# Substitution by substitution: a minibinder against a TY-Chap domain protein

The target is a TY-Chap N-terminal domain-containing protein from Actinomycetes.

Target sequence: MDWAHLSAALAEELADLPAGALVVVYEAGKETGRFRFAQFAQDEDRLSAEIVTNGFLVPEVRATPDGEELIRRAGWRAPEVREGHDIWWYSLPWPSPPDRYRELAEMVVTALRDGYGASGQSPWAYDAWNERQGNSPLELPRLRLPRGNRP

Starting minibinder: MSEEVRDLVGEALEVLAAFVERFELSGAPKGTVEYFKERGLRPENNYLIAFYFRRGEKALREVPPSPESDRYREAFEDLKRRIREALERE

Structure prediction before any mutation:
């Protein structure tokens, strides 16, 4: 996987999501607690974006304190564990100008590549579906990633 | 992955499913439970766990506090803590 391609493709795909869309981009073929991910939810008035936290990861694949600082400096809101929000989070008004989606996509790459040190050479996948349309699948072909397991 | 983590995640998902059913929630919470039930808890669909937990947390916040609904919230938070502790031991 090429990180620059992922950033550009993700910005385009996120900008086109319909209301009710859910998306996850993740390191494929790894056990629970051993993979990093970004996930998104498109509502009527905003797109919510989230990045895995150390709390969902085994120690081996956690971000170091320096990695966490990179994630925060990229623009991610810090986890609010006391309120049950153990995840990095951010949101955009919907719709937003195209450059806001590009910035968000760069924030995702910064968190995964630089914050967590995730490898672009390992397998990545996505899944996408619309929870308001009977969980029907959504195709995000610009990502050039294999789709996750489907019923 | 340890059997302990898998079992704890399964328990947490069952708490959320029971909550959705007990309080007759519809829309996103019900759809999320159905989506996960179609796929089951398997290694190849573990990428869904975080979505299920986030949607369940939203559902738990939308139901008014009561002795009954608080028991579900407490059970779910306890399971999340135990999952974190189990991951720490990995």

Nothing here is measured: every structure and binding outcome is a computed prediction.

## 1. I49→K

With I49→K, the binder is predicted to bind less strongly than the starting design. In binder helix 3, I49 rests against target T32. Lysine keeps that contact and adds a hydrogen bond, but binder E44 and Y47 lose contacts with target N149. The new bond may not repay those losses or the cost of partly burying a charge. I49 stays.

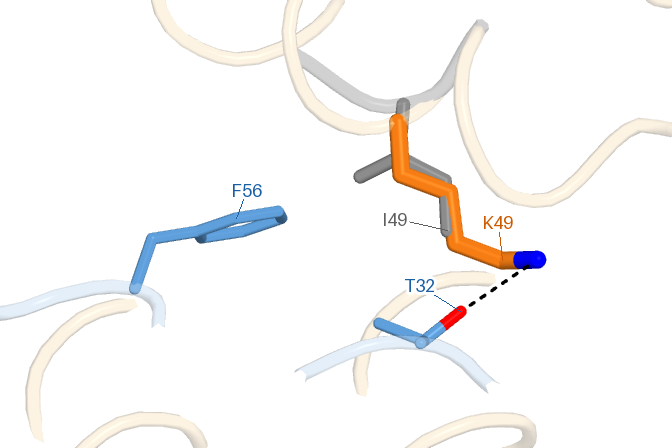
I49→K near target T32 and F56, with the old side chain gray, the new one orange and target residues blue. Here and below, any dashes link polar atoms that lie close in one sampled model; the description keeps to bonds found in a majority of the models.

## 2. A28→P + I49→V

Next to the current lead, still the starting design, A28→P + I49→V is modelled to bind worse. Proline in binder helix 2 meets target E131 more fully, and valine still reaches target T32, but binder R39 loses its backbone hydrogen bond to target N149 and its contact with target P151. Both new residues favor helices less than alanine does, though neither can be blamed alone. The pair is dropped.

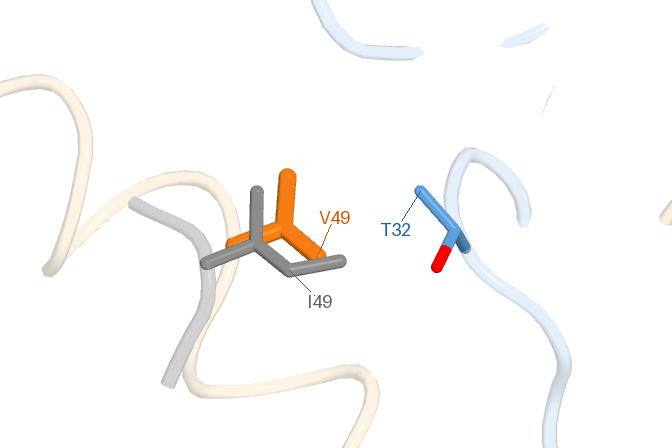
I49→V beside target T32.

## 3. G31→N

For G31→N, predicted affinity is higher than the current lead's. Glycine in binder helix 2 offers only a backbone hydrogen bond to target N135. Asparagine keeps it, lies against target E131 and N135, and hydrogen-bonds to the E131 backbone. A short amide seems well suited to this polar loop. This mutant becomes the current lead.

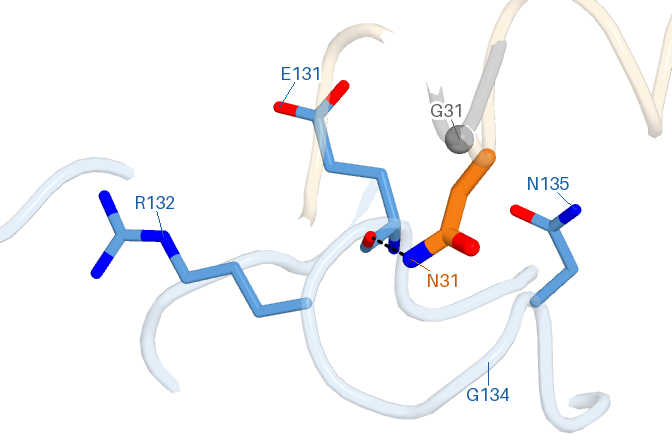
G31→N among target E131, R132, G134 and N135.

## 4. F53→L

F53→L is expected to leave the binder less able to bind. In binder helix 3, F53 only grazes target F56, whereas leucine sits against it. The contacts do not explain the decline, a reminder that closer packing need not help. The current lead keeps F53.

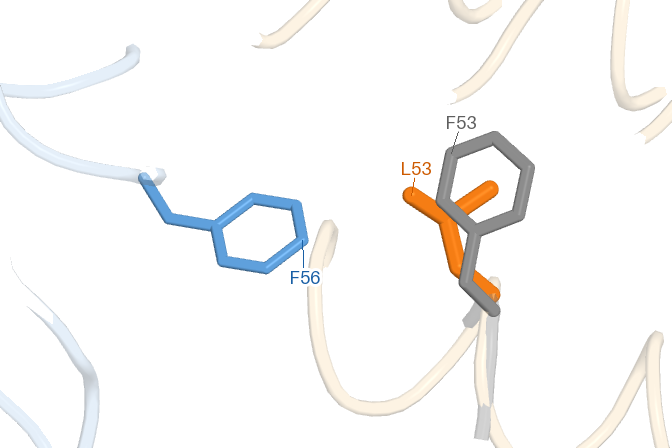
F53→L beside target F56.

## 5. A28→K + R39→K

If A28→K + R39→K is introduced, binding is predicted to weaken sharply. Both sites lie in binder helix 2. K28 touches target R132 as well as E131, while K39 gives up arginine's contact with target P151 and only brushes target N149. Lysine preserves the charge but lacks arginine's broad, flat tip, which may matter here. Neither substitution is kept.

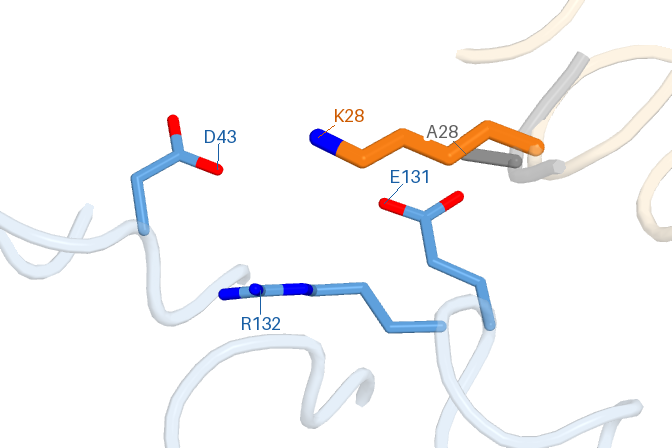
A28→K near target D43, E131 and R132.

## 6. R39→F + N46→V + R54→N

With R39→F + N46→V + R54→N, the binder is predicted to bind far less strongly. Binder position 39 shifts from target P151 to R150, and V46 keeps the contact with target F35. In binder helix 3, N54 loses arginine's salt bridge to target E50 and its hydrogen bond to the target G84 backbone. Leaving E50 without that partner plausibly contributes, but the substitutions cannot be separated. The lead is unchanged.

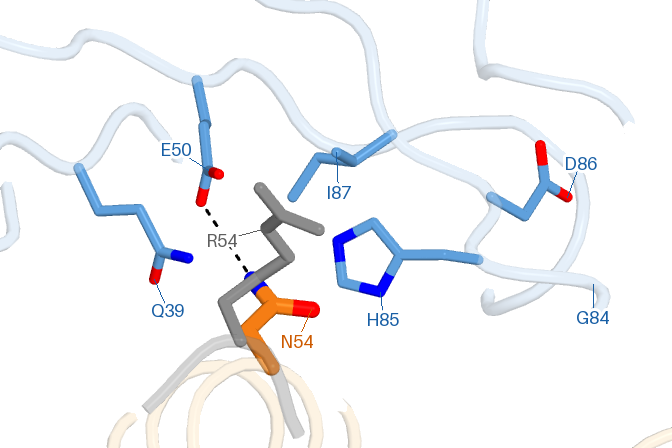
R54→N near target Q39, E50, G84, H85, D86 and I87.

## 7. G27→H + Y47→T + E90→V

Compared with the current lead, G27→H + Y47→T + E90→V is modelled to bind much worse. In the binder's loops, H27 finds no lasting partner and V90 meets target V58. In helix 3, T47 touches target Y26 and F35, where tyrosine only skims F35 in the lead's model. These local contacts explain little, though binder N31 also loses packing against target N135, and binder R55 against target L22. The mutant is discarded.

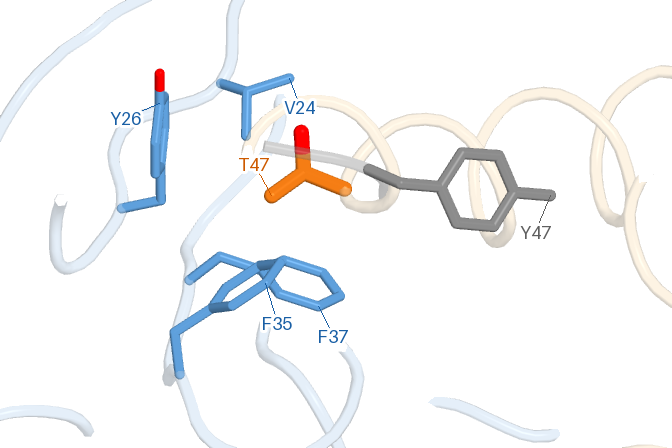
Y47→T near target V24, Y26, F35 and F37, with the old binder overlaid on the new pose.

## 8. N46→P + R84→E

For N46→P + R84→E, computed affinity is lower than the current lead's. Binder position 46, at the start of helix 3, trades target F35 for E31 and T32. In binder helix 4, E84 loses the salt bridge to target D86 and most of the contact with target G55. Two nearby acids may repel, although the proline could also be responsible. Both substitutions are dropped.

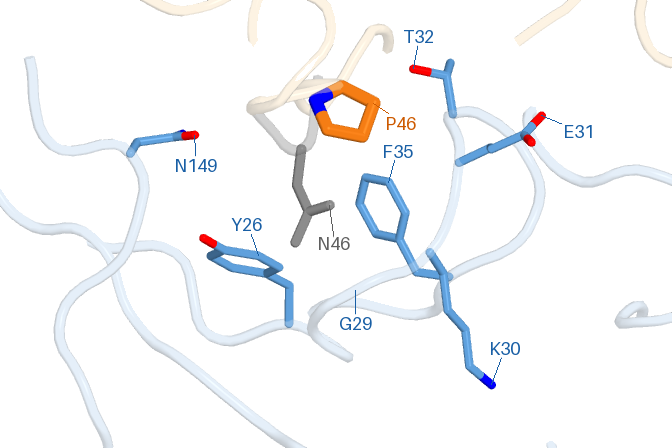
N46→P near target K30, E31, T32 and F35.

## 9. N45→H

N45→H is expected to reduce the binder's ability to bind. N45, in the loop before binder helix 3, lies at the edge of contact with target N149. Histidine makes only glancing contact with target N149 and F35, so the contacts offer no clear cause. N45 stays.

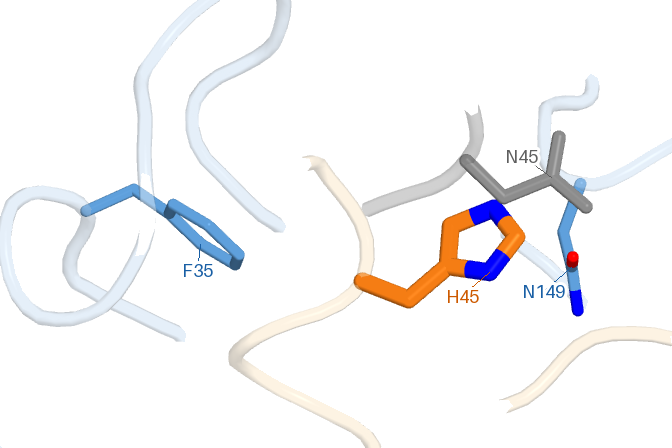
N45→H near target F35 and N149, with the old binder overlaid on the new pose.

## 10. M1→T + R39→L

Introducing M1→T + R39→L is predicted to weaken binding. The binder's first residue lets go of target T32, and position 39 lets go of target P151. Both replacements are shorter and may lack the reach. New contacts, including a hydrogen bond from binder S2 to target E31, apparently fail to compensate. The current lead stands.

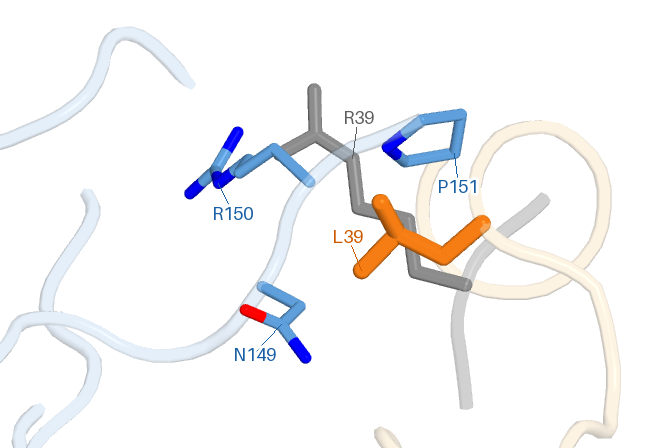
R39→L near target N149, R150 and P151.

## 11. N31→L + A50→T

Carrying N31→L + A50→T, the binder is predicted to bind much less strongly. Leucine resembles asparagine in size but has no amide, and the hydrogen bonds to target E131 and N135 disappear. In binder helix 3, T50 keeps alanine's contact with target F37 but loses target F56. The result fits a useful role for N31, though threonine may share the blame. Neither is kept.

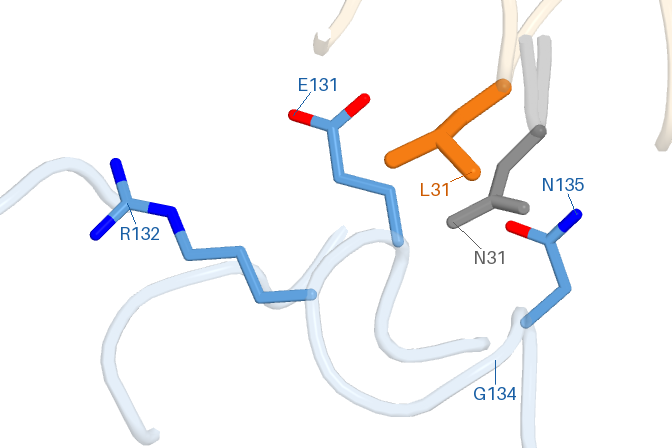
N31→L among target E131, R132, G134 and N135.

## 12. A28→K + R39→S

Beside the current lead, A28→K + R39→S is modelled to bind worse. Binder K28 now forms a salt bridge with target D43, but S39 has no stable partner and binder N31 loses packing against target N135. The decline is smaller than with A28→K + R39→K, suggesting that positive charge alone is not what position 39 supplies. The lead is retained.

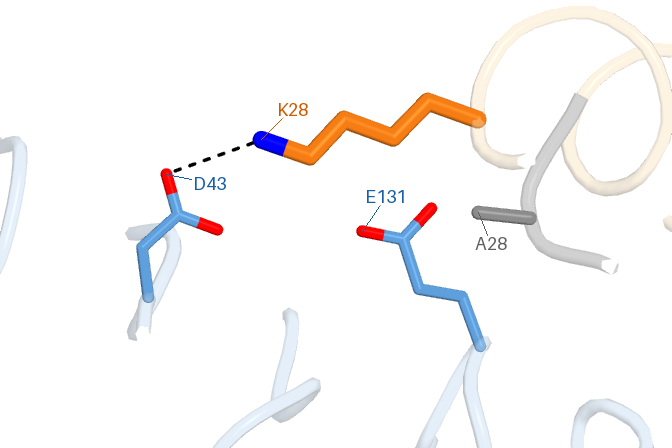
A28→K near target D43 and E131.

## 13. N46→S + F53→M + R54→S

For N46→S + F53→M + R54→S, predicted affinity is higher than the current lead's. All three lie in binder helix 3. S46 leaves target F35 to hydrogen-bond with target T32, and flexible M53 settles against target F56. S54 replaces the salt bridge to target E50 with a hydrogen bond, which N54 did not provide.

Elsewhere, binder N45 gains a hydrogen bond to target N149 and binder R55 a salt bridge to target D43, while binder E88 loses its bridge to target R62. Smaller side chains may let the helix seat differently, but no single substitution earns the credit. This mutant becomes the current lead.

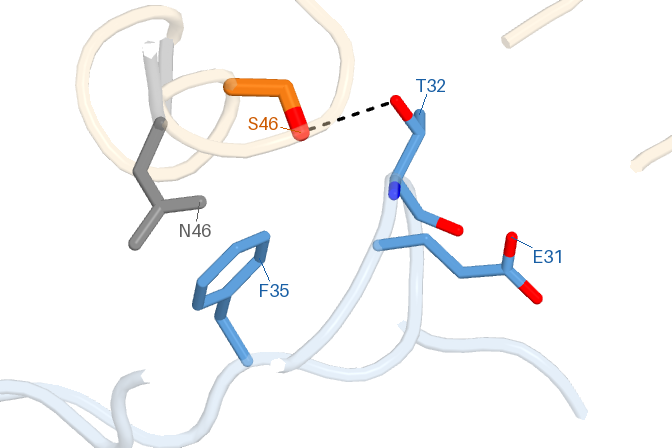
N46→S near target E31, T32 and F35, with the old binder overlaid on the new pose.

## 14. F51→M + R84→L

F51→M + R84→L is expected to leave the binder better able to bind. M51 in binder helix 3 keeps contact with target L22, Q39 and W129 but releases V24 and F40, while neighboring binder L48 gains contact with target W129. L84 exchanges a salt bridge with target D86 and contact with target V81 for packing against target F56. Added nonpolar cover on these aromatic rings may outweigh the lost ion pair. Both substitutions enter the current lead, their separate effects unknown.

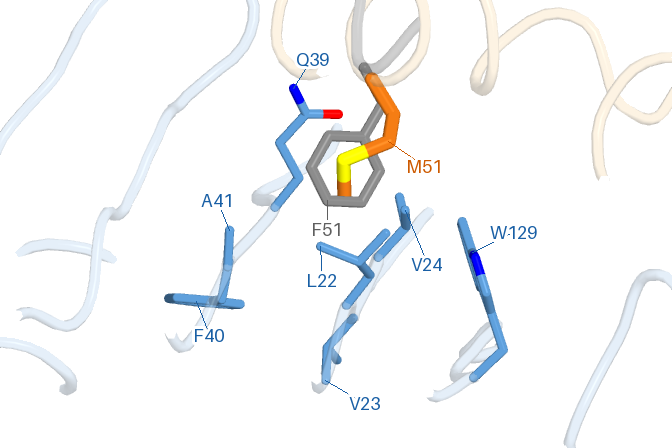
F51→M among target L22, V24, Q39, F40 and W129.

## 15. R39→Q + P43→G + N45→H

If R39→Q + P43→G + N45→H is introduced, binding is predicted to weaken. Binder positions 39 and 45 both lose hydrogen bonds to target N149, and H45 touches target G33 instead. Binder G43 loses proline's faint contacts and may loosen the loop before helix 3. The result agrees with earlier replacements at 39 and 45, and the mutant is set aside.

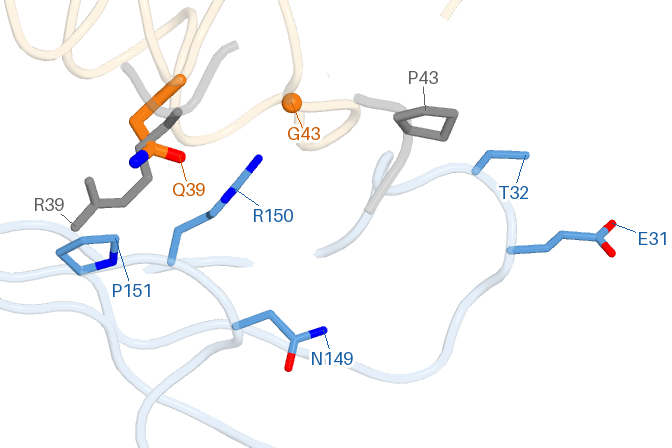
R39→Q and P43→G near target E31, T32, N149, R150 and P151.

## The resulting design

The best design is mutant 14, carrying G31→N + N46→S + F51→M + F53→M + R54→S + R84→L. It is predicted to bind far better than the start, with a confidently modelled interface.

Final sequence: MSEEVRDLVGEALEVLAAFVERFELSGAPKNTVEYFKERGLRPENSYLIAMYMSRGEKALREVPPSPESDRYREAFEDLKRRILEALERE

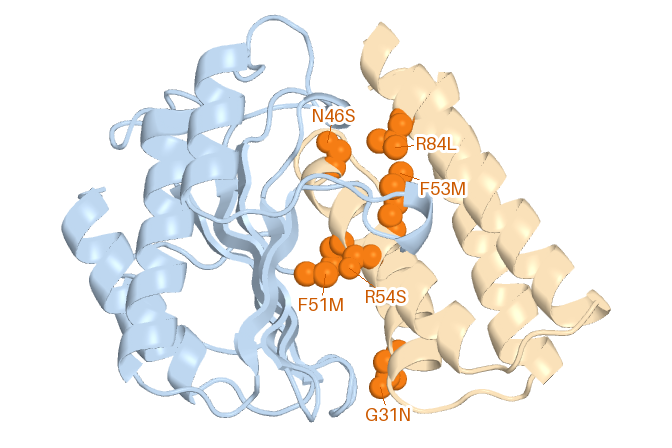
The final complex, with the target pale blue, the binder pale orange and side chains that differ from the start as orange spheres.

## What this target wants

The predictions favor a largely nonpolar center built on binder helix 3. Binder Y47 lies against target V24, Y26, F35 and F37 and hydrogen-bonds to target D127. Binder L48 and M51 cover target W129, while small A50, flexible M53 and the helix 4 leucines L84 and L87 gather around target F56.

Around that center, they favor well-placed polar groups. The clearest case is binder N31, the only gain traced to one substitution, whose amide bonds to the target E131 backbone. Binder Y35, R39 and N45 hydrogen-bond to target N149, and binder R55 pairs with target D43 and E131. Binder serines 46 and 54, favored together with M53, bond to target T32 and E50 respectively.

The predictions disfavor I49→K, F53→L and N45→H individually. Every combination that replaces binder R39, or puts lysine or proline at 28, also fares worse, as do those with leucine at 31, threonine at 47 or glutamate at 84. An added contact is no guarantee of better predicted binding, so weigh it against what the rest of the interface gives up.